Target, EthD domain-containing protein: MFRLTVQYDVPSDPATFDTQYFSQHVPLCASIPGLQATTFSKPRVVGPGTAPYLVAELDFEDVDSFKAAMASPEMGAVAADADTLPAGRVMFTGQLSDG

Starting nanobody binder: QVQLVESGGGLVQAGGSLRLSCAVSGRALRLDAMGWFRQAPGKEREFVAGIRWSSGRTYVADSAKGRFTISRDNAKNSVYLQMDSLKPEDTALYYCAANVFYPDGGELEESYVSYWGQGTQVTVSS

Backbone model:
């Protein structure tokens, strides 16, 4: 599995962020080609440091499926909608191992 | 794309029963909870009942407690609302709802709903 991770900063108005994210943004993600699974969490820090407000994890079969998704108009729409969300974000990818 | 398809609404006399069904199709995203909301004319949409998909834990609104039962069929990706002892006050458009993230410890809140059905009308005559 190949994972795209999106971490959102703590928004100034969490209720407004949550409403927009889950009612508007998430439905757009359902159209991303090759998307195998998603998970969402509101993490808490363990030890020193800070934690993001919300983490989304999007799983693809492999890196080629992810690259095809990144080239799609559906992912373009998701990215454009994400730019309207009232929180900053950081995105990164990685190959998942079986452990 | 996710679709929610409701069925089972209709006209029933007070004291009667109805069973609503909601089938989920087109799943690219894992759902965390499903439930039912309703909206009577001139009123805000309100929570009726919900079920957390992983645990099967259920939540029923106070107005429906003891009369309505929510259940699921994992094999059919479906949820059901059994409505017994129906009252004229239960008349409403009933919506199936689903989310991908459901905070622990409470009823499904409208702000976390990602997917809605088109609604099925329930009318209870006196």
């Amino acid at each position: 599995m190949f994972r795209l991770t999106v971490q959102y900063d703590v928004p100034s108005d969490p209720a407004t962020f949550d409403t927009q994210y889950f009612s508007q943004h998430v439905p757009l993600c359902a159209s991303i080609p090759g998307l195998q699974a998603t998970t969402f969490s509101k993490p808490r820090v363990v030890g020193p440091g800070t934690a993001p407000y919300l983490v989304a994890e999007l799983d693809f079969e492999d890196v080629d499926s992810f690259k095809a998704a990144m080239a799609s108009p559906e992912m373009g729409a998701v990215a454009a909608d994400a730019d309207t969300l009232p929180a900053g974000r950081v995105m990164f990818t990685g190959q998942l191992s079986d452990g | 794309q996710v679709q929610l398809v409701e069925s089972g609404g209709g006209l029933v006399q007070a004291g009667g029963s109805l069973r609503l069904s909601c089938a989920v199709s087109g799943r690219a995203l894992r759902l965390d909870a499903m439930g039912w909301f309703r909206q009577a004319p001139g009123k805000e949409r309100e929570f009726v009942a919900g079920i957390r998909w992983s645990s099967g834990r259920t939540y029923v609104a106070d107005s429906a407690k003891g009369r309505f039962t929510i259940s699921r069929d994992n094999a059919k990706n479906s949820v059901y609302l059994q409505m017994d002892s129906l009252k004229p006050e239960d008349t409403a458009l009933y919506y199936c709802a689903a989310n991908v993230f459901y905070p622990d410890g409470g009823e499904l809140e409208e702000s976390y709903v990602s997917y809605w059905g088109q609604g099925t009308q329930v009318t209870v005559s006196s």

All structures and binding effects described here were computed, not measured.

## Mutant 1

Y112K+V113L was a large predicted loss for binding. In the binder's CDR3 loop, Y112 had hydrogen-bonded to target D18 and packed against target D18 and F22, while V113 only grazed the target. The mutant could not be placed reliably. Lysine could in principle pair with aspartate, so the missing ring may have mattered, although neither mutation was tested alone.

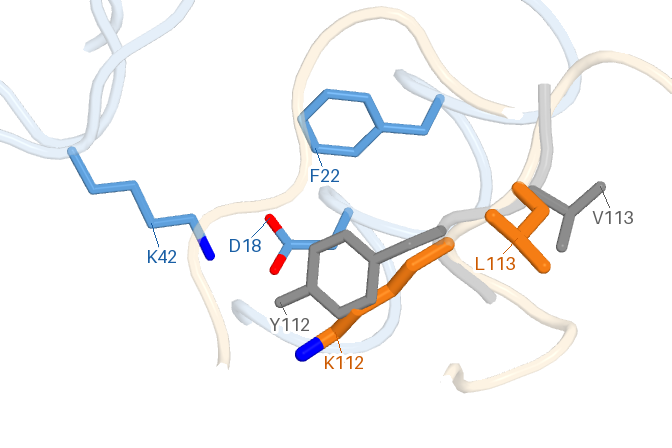
Y112K+V113L overlaid on the earlier pose, with old side chains gray, new ones orange, and target D18, F22 and K42 blue. Dashes in these pictures mark polar contacts in a single prediction; only those that persist from model to model count as bonds in the text.

## Mutant 2

Computed against the running best, still the starting design, V100I+S111Y was strongly negative for binding. In CDR3, V100 had rested on a hydrophobic patch formed by target F22, V26 and F40, and S111 on target T19. No dependable pose emerged. Both replacements added bulk, so crowding at either site was a possible cause.

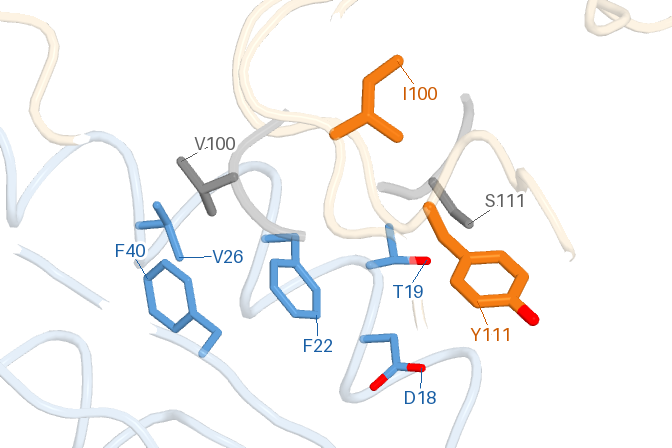
V100I+S111Y near target D18, T19, F22, V26 and F40.

## Mutant 3

In silico, V100F+Y112K sharply lowered affinity for the target. It put a large ring where valine had fitted the hydrophobic patch, and again removed the tyrosine that had engaged target D18 and F22. The binding geometry was left uncertain, and either change could have been responsible.

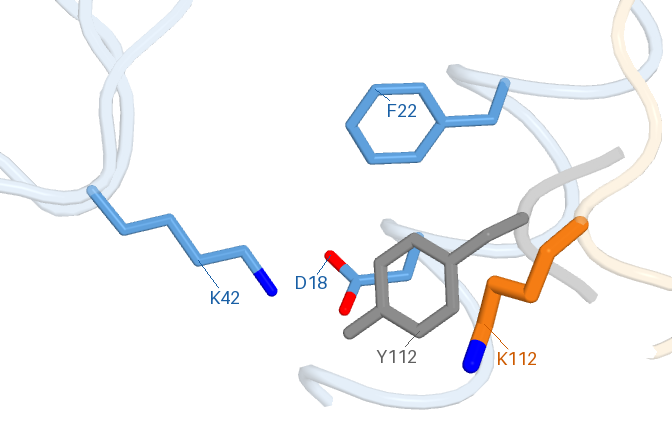
Y112K beside target D18, F22 and K42.

## Mutant 4

The predicted verdict on L29V+Y112N was an impaired binder. L29 in CDR1 had leaned on target A30, whereas the shorter valine only brushed target T38 and F40. N112 lost the hydrogen bond to target D18 and scarcely reached target F22. Binder A28 gained a backbone-to-backbone hydrogen bond with target T38, but binder F101 and Y115 came away from target F40 and P27, respectively, suggesting that the smaller side chains let the binder shift.

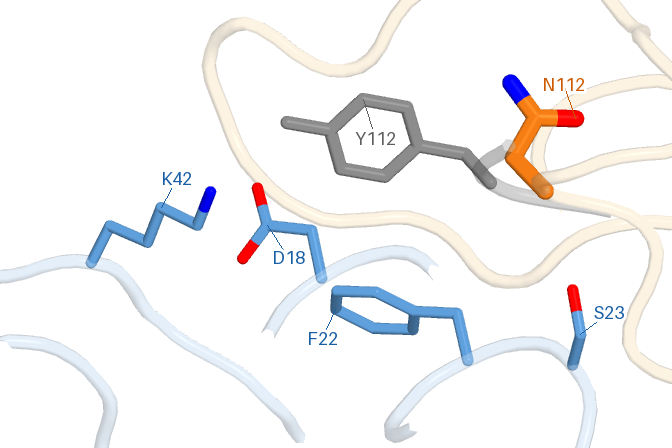
Y112N with target D18, F22, S23 and K42.

## Mutant 5

With F101Y+Y112H in place, the binder was expected to bind better, and it became the running best. In CDR3, Y101 kept the phenylalanine's packing against target F22, F40, S41 and K42. H112 preserved the contacts with target D18 and F22 and added a hydrogen bond to target K42, while binder S111 loosened from target T19. Histidine's compact, polar ring probably suited this charged spot, though the two mutations were not separated.

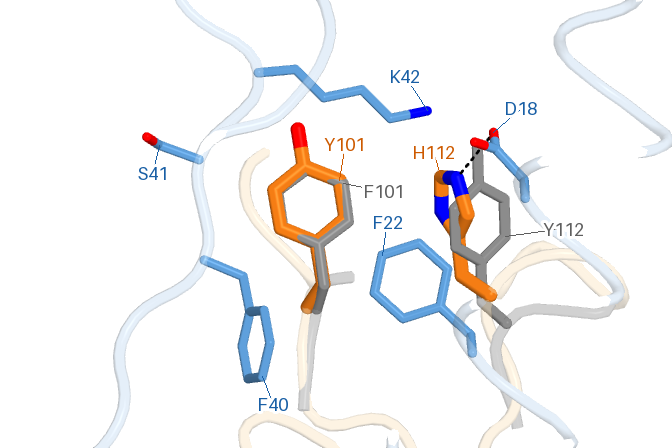
F101Y+Y112H among target D18, F22, F40, S41 and K42.

## Mutant 6

R27P+Y101N+S111T+H112T was a heavy modelled loss for binding. R27 in CDR1 had hydrogen-bonded to the backbone of target A30, and S111 had made only glancing contact. No reliable complex was found. Removing the rings at binder positions 101 and 112, both partners of target F22, was one likely cause.

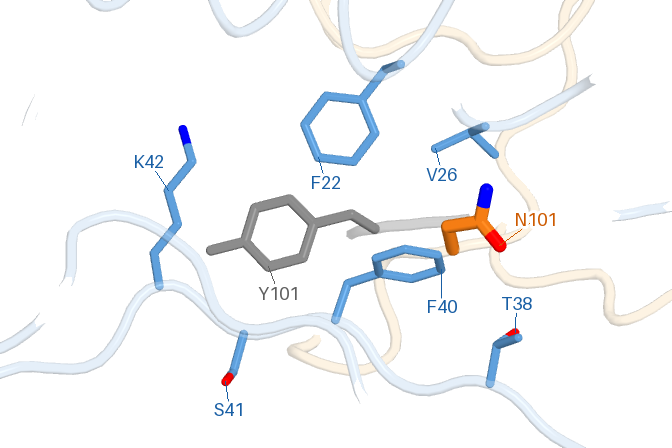
Y101N overlaid on the earlier pose, near target F22, F40, S41 and K42.

## Mutant 7

Against the running best, the computed outcome of L29F+R30M+V113T+S114L was strongly negative. Binder L29 had nestled among target V26, C29, A30 and T38, while binder R30 and V113 were peripheral. Leucine at 114 lacked the hydroxyl with which serine could hydrogen-bond to the backbone of target F22. That may have hurt, but there was no trustworthy pose to show it.

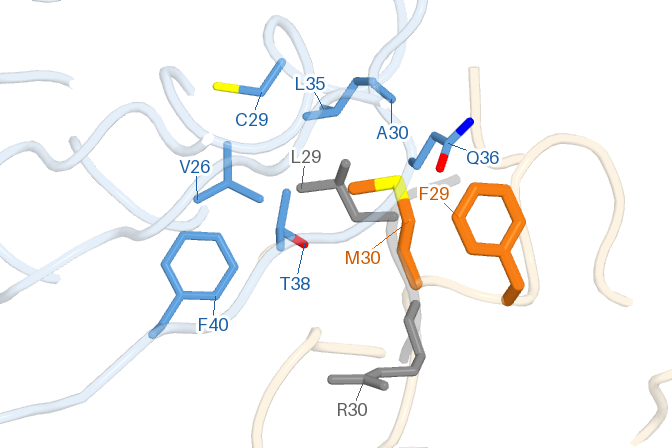
L29F+R30M overlaid on the earlier pose, near target V26, C29, A30 and T38.

## Mutant 8

A28P+L29Y was predicted to lower affinity greatly. Binder A28 had only skimmed target A30, next to the well-packed binder L29. The mutant's placement was unresolved. Proline may have constrained the CDR1 backbone, or the larger, more polar tyrosine may not have fitted the leucine's site.

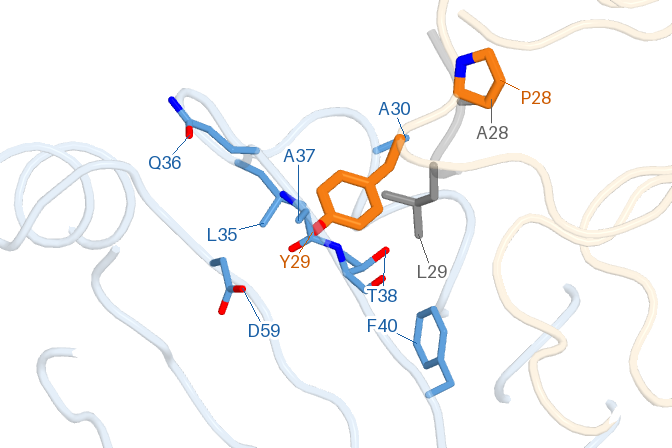
A28P+L29Y overlaid on the earlier pose, near target A30, L35, T38 and F40.

## Mutant 9

Modelling judged S111T+H112W+V113I+Y115Q a severely impaired binder. Of these CDR3 residues, S111 and V113 had touched lightly, H112 had held target D18, F22 and K42, and Y115 had lain against target P27. Excess bulk at 112 and loss of the ring at 115 were possible explanations, but no credible structure emerged to check them against.

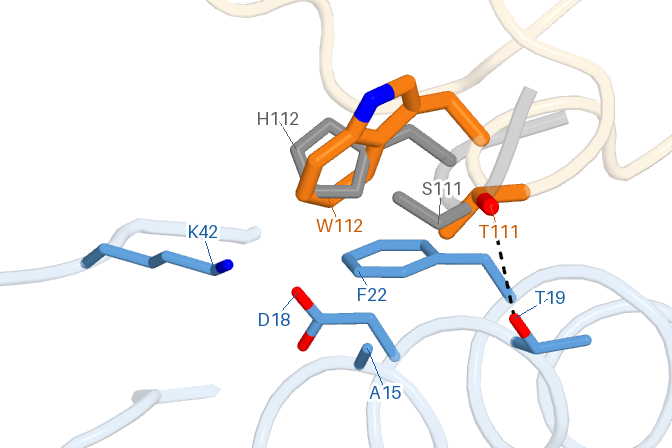
S111T+H112W with target A15, D18, T19, F22 and K42.

## Mutant 10

Carrying V100P+Y101F+G106D+S114A, the binder was expected to bind far worse. It found no settled pose. Binder G106 had made no consistent contact, and phenylalanine at 101 had packed well in the starting design. Suspicion therefore fell more on proline distorting CDR3 at the hydrophobic patch, or on the lost S114 hydroxyl.

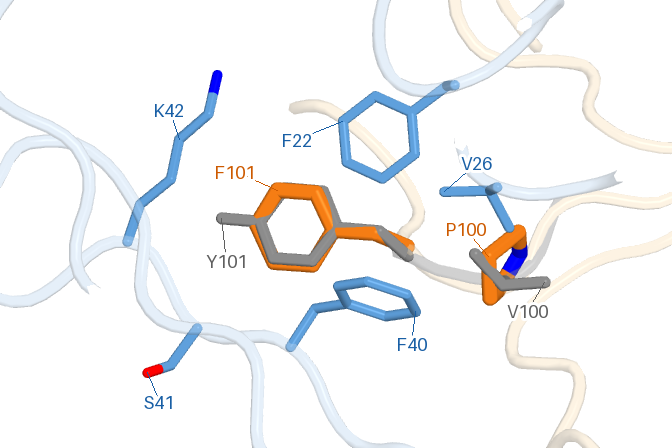
V100P+Y101F near target F22, V26, F40, S41 and K42.

## Mutant 11

L29F+V100A+H112Y+S114A was a large computed loss for binding. F29 kept the leucine's contacts, but A100 hardly reached the hydrophobic patch and A114 lost the bond to the target backbone. Y112 left target D18 and K42, packing on target T19 and F22 with a backbone hydrogen bond to target S23. Binder N99 picked up target F22 and S23, while binder Y101 lost target F40 and S41. CDR3 appeared to have slipped, perhaps because the alanines anchored it poorly.

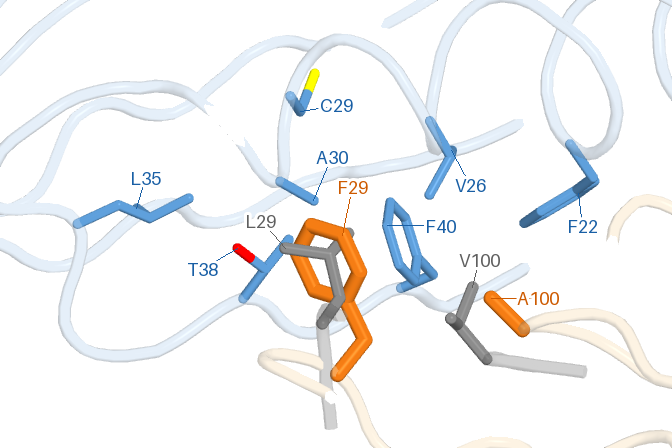
L29F+V100A among target F22, V26, C29, A30, T38 and F40.

## Mutant 12

Computed against the running best, S54R+Y115F was positive for binding, and both mutations were carried forward. Position 54 in CDR2 made no lasting contact before or after. F115 kept target P27 and also reached target A30, suggesting that a ring without a hydroxyl suited this nonpolar stretch of helix, though it was not tested alone. Binder S111 and S114 gained packing on target T19 and V26, respectively, while binder H112 lost its bond to target K42.

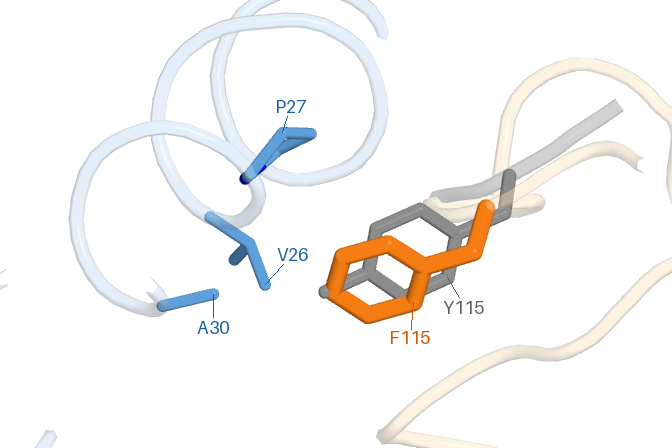
Y115F beside target V26, P27 and A30.

## Mutant 13

In silico, A28D+Y101Q+S111D+V113L cut affinity steeply. Binder A28 had packed against target L35, S111 against target T19, and V113 against very little. The mutant could not be positioned with confidence. Losing the broad aromatic contact of Y101 probably hurt, as might placing aspartates near the target's nonpolar L35 and acidic D18.

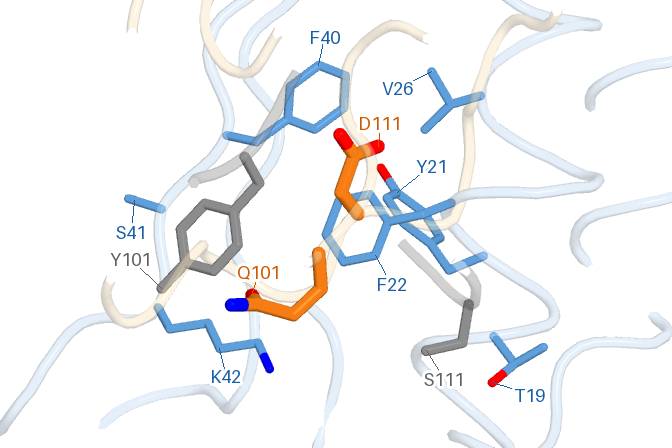
Y101Q+S111D overlaid on the earlier pose, near target T19, F22, F40, S41 and K42.

## Mutant 14

The predicted verdict on A28T+R57S+N99A+S111M was an improved binder, which became the running best. Where serine had packed only on target T19, M111 lay along target A15, D18 and T19. T28 gave up the contact with target L35, and positions 57 in CDR2 and 99 in CDR3 had no regular contact in either design. Methionine's long, flexible side chain offered the most visible explanation, but indirect effects of the other mutations remained possible.

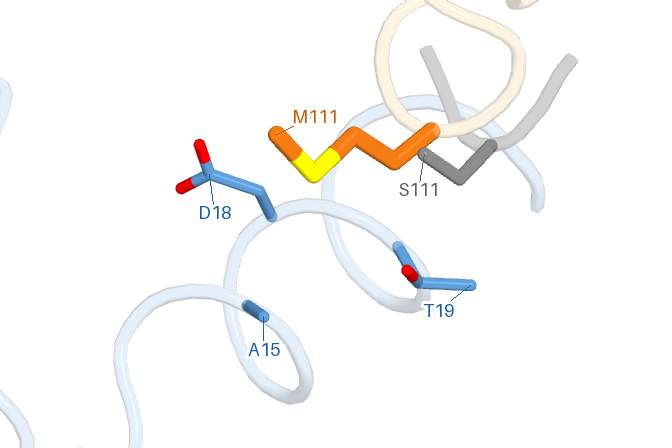
S111M alongside target A15, D18 and T19.

## Mutant 15

With V100A+F115L in place, the binder was modelled as binding much worse. A100 retained target F40 but lost target F22 and V26, and L115 no longer held target P27 or A30. Binder S114 also stopped packing on target V26. A new hydrogen bond from binder R27 to the backbone of target L35 apparently could not make up for the reduced hydrophobic contact.

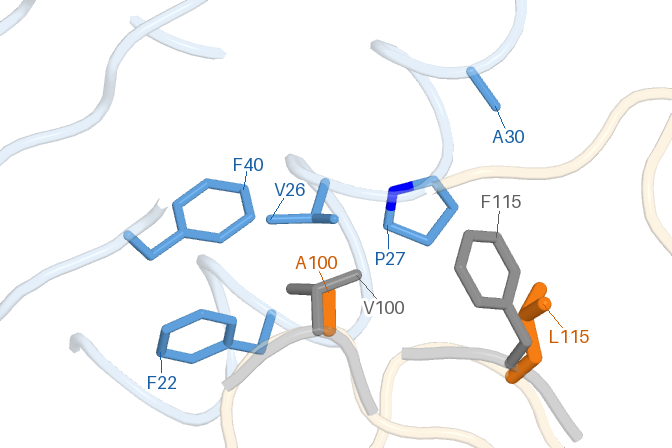
V100A+F115L with target F22, V26, P27, A30 and F40.

## Mutant 16

L29I+S114N was a major predicted loss for binding. L29 had contacted target V26, A30 and T38, and S114 had sat against target V26 while bonding to the backbone of target F22. No convincing pose remained. Isoleucine branches closer to the backbone than leucine, and asparagine is larger than serine, so at least one site seemed sensitive to shape.

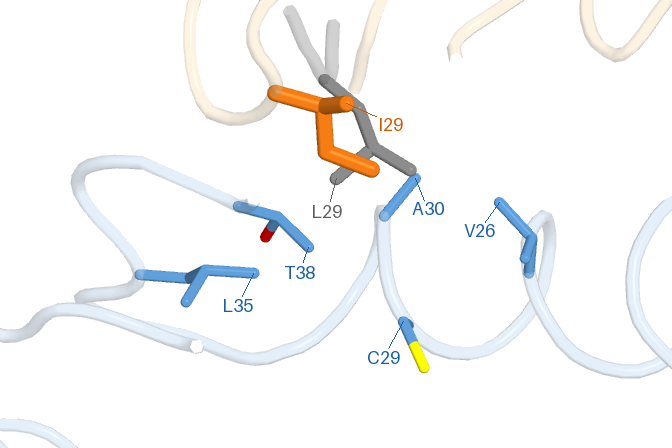
L29I near target V26, C29, A30, L35 and T38.

## Mutant 17

Relative to the running best, the computed effect of S114A+F115Y was strongly negative. A114 lost the hydrogen bond to target F22 and made only faint contacts, while Y115 kept target P27 but not A30. A hydroxyl thus seemed useful at 114 and unwelcome at 115, although their shares could not be told apart.

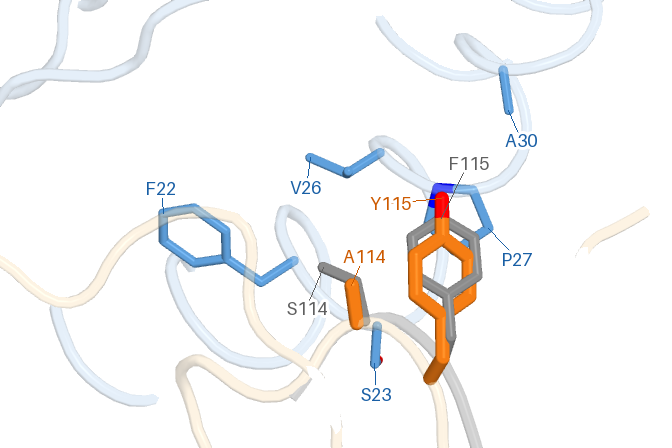
S114A+F115Y beside target F22, S23, V26, P27 and A30.

## Mutant 18

H112Y+F115Y was expected to lower affinity substantially. Y112 still packed on target D18 and F22 and hydrogen-bonded to target D18 and K42. Binder R27 gained bonds to the target backbone at I32 and L35, and binder L29 reached target C29. However, Y115 again lost target A30, and binder S114 lost target V26. That packing may have mattered more than the added bonds, but the contacts did not fully explain so large a drop.

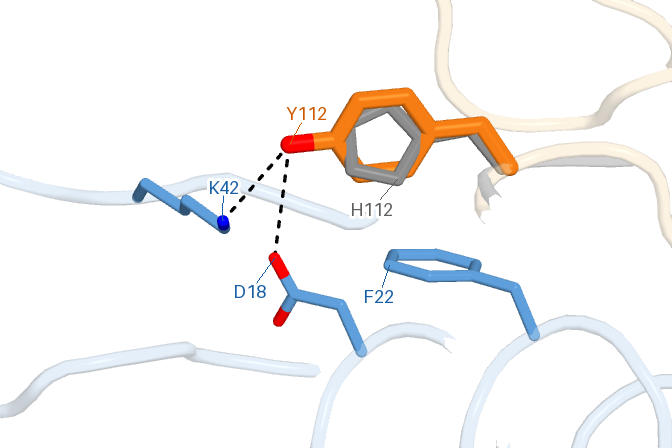
H112Y with target D18, F22 and K42.

## Final design

The overall best was mutant 14, predicted to bind far better than the start and with a confidently modelled interface. It carried A28T+S54R+R57S+N99A+F101Y+S111M+Y112H+Y115F.

Final sequence: QVQLVESGGGLVQAGGSLRLSCAVSGRTLRLDAMGWFRQAPGKEREFVAGIRWRSGSTYVADSAKGRFTISRDNAKNSVYLQMDSLKPEDTALYYCAAAVYYPDGGELEEMHVSFWGQGTQVTVSS

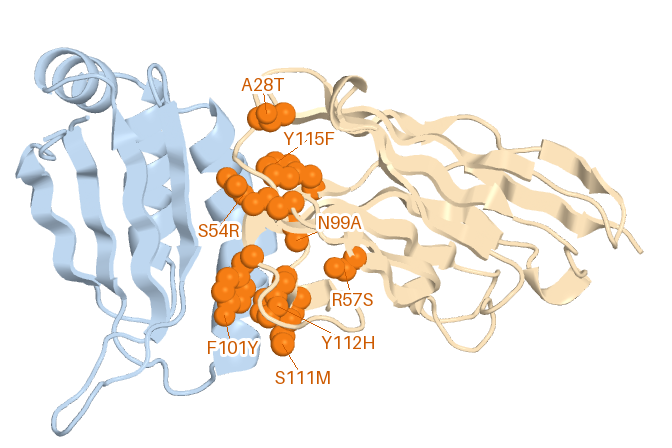
The final complex, with the target pale blue, the binder pale orange and side chains that differ from the start as orange spheres.

## What the target wants

The predictions favored a CDR3 built around target F22. That meant valine at binder position 100 for target F22, V26 and F40, and an aromatic ring at 101 spanning target F22 and F40 to K42. It also meant a compact polar ring, histidine, at 112 to bond with target D18, and serine at 114 to bond with the backbone of target F22.

Around that core they favored nonpolar side chains: methionine at 111 along target A15, D18 and T19, phenylalanine at 115 on target P27 and A30, and leucine at 29 against target V26, A30 and T38. Framework Q1 added a hydrogen bond to target S31.

Because mutations always came in groups, the cautions are inferences. The predictions disfavored mutants that resized binder V100, removed the ring at 101 or 112, replaced L29 or S114, or exchanged F115 for leucine or tyrosine. Extra hydrogen bonds elsewhere did not rescue those that lost packing on target V26.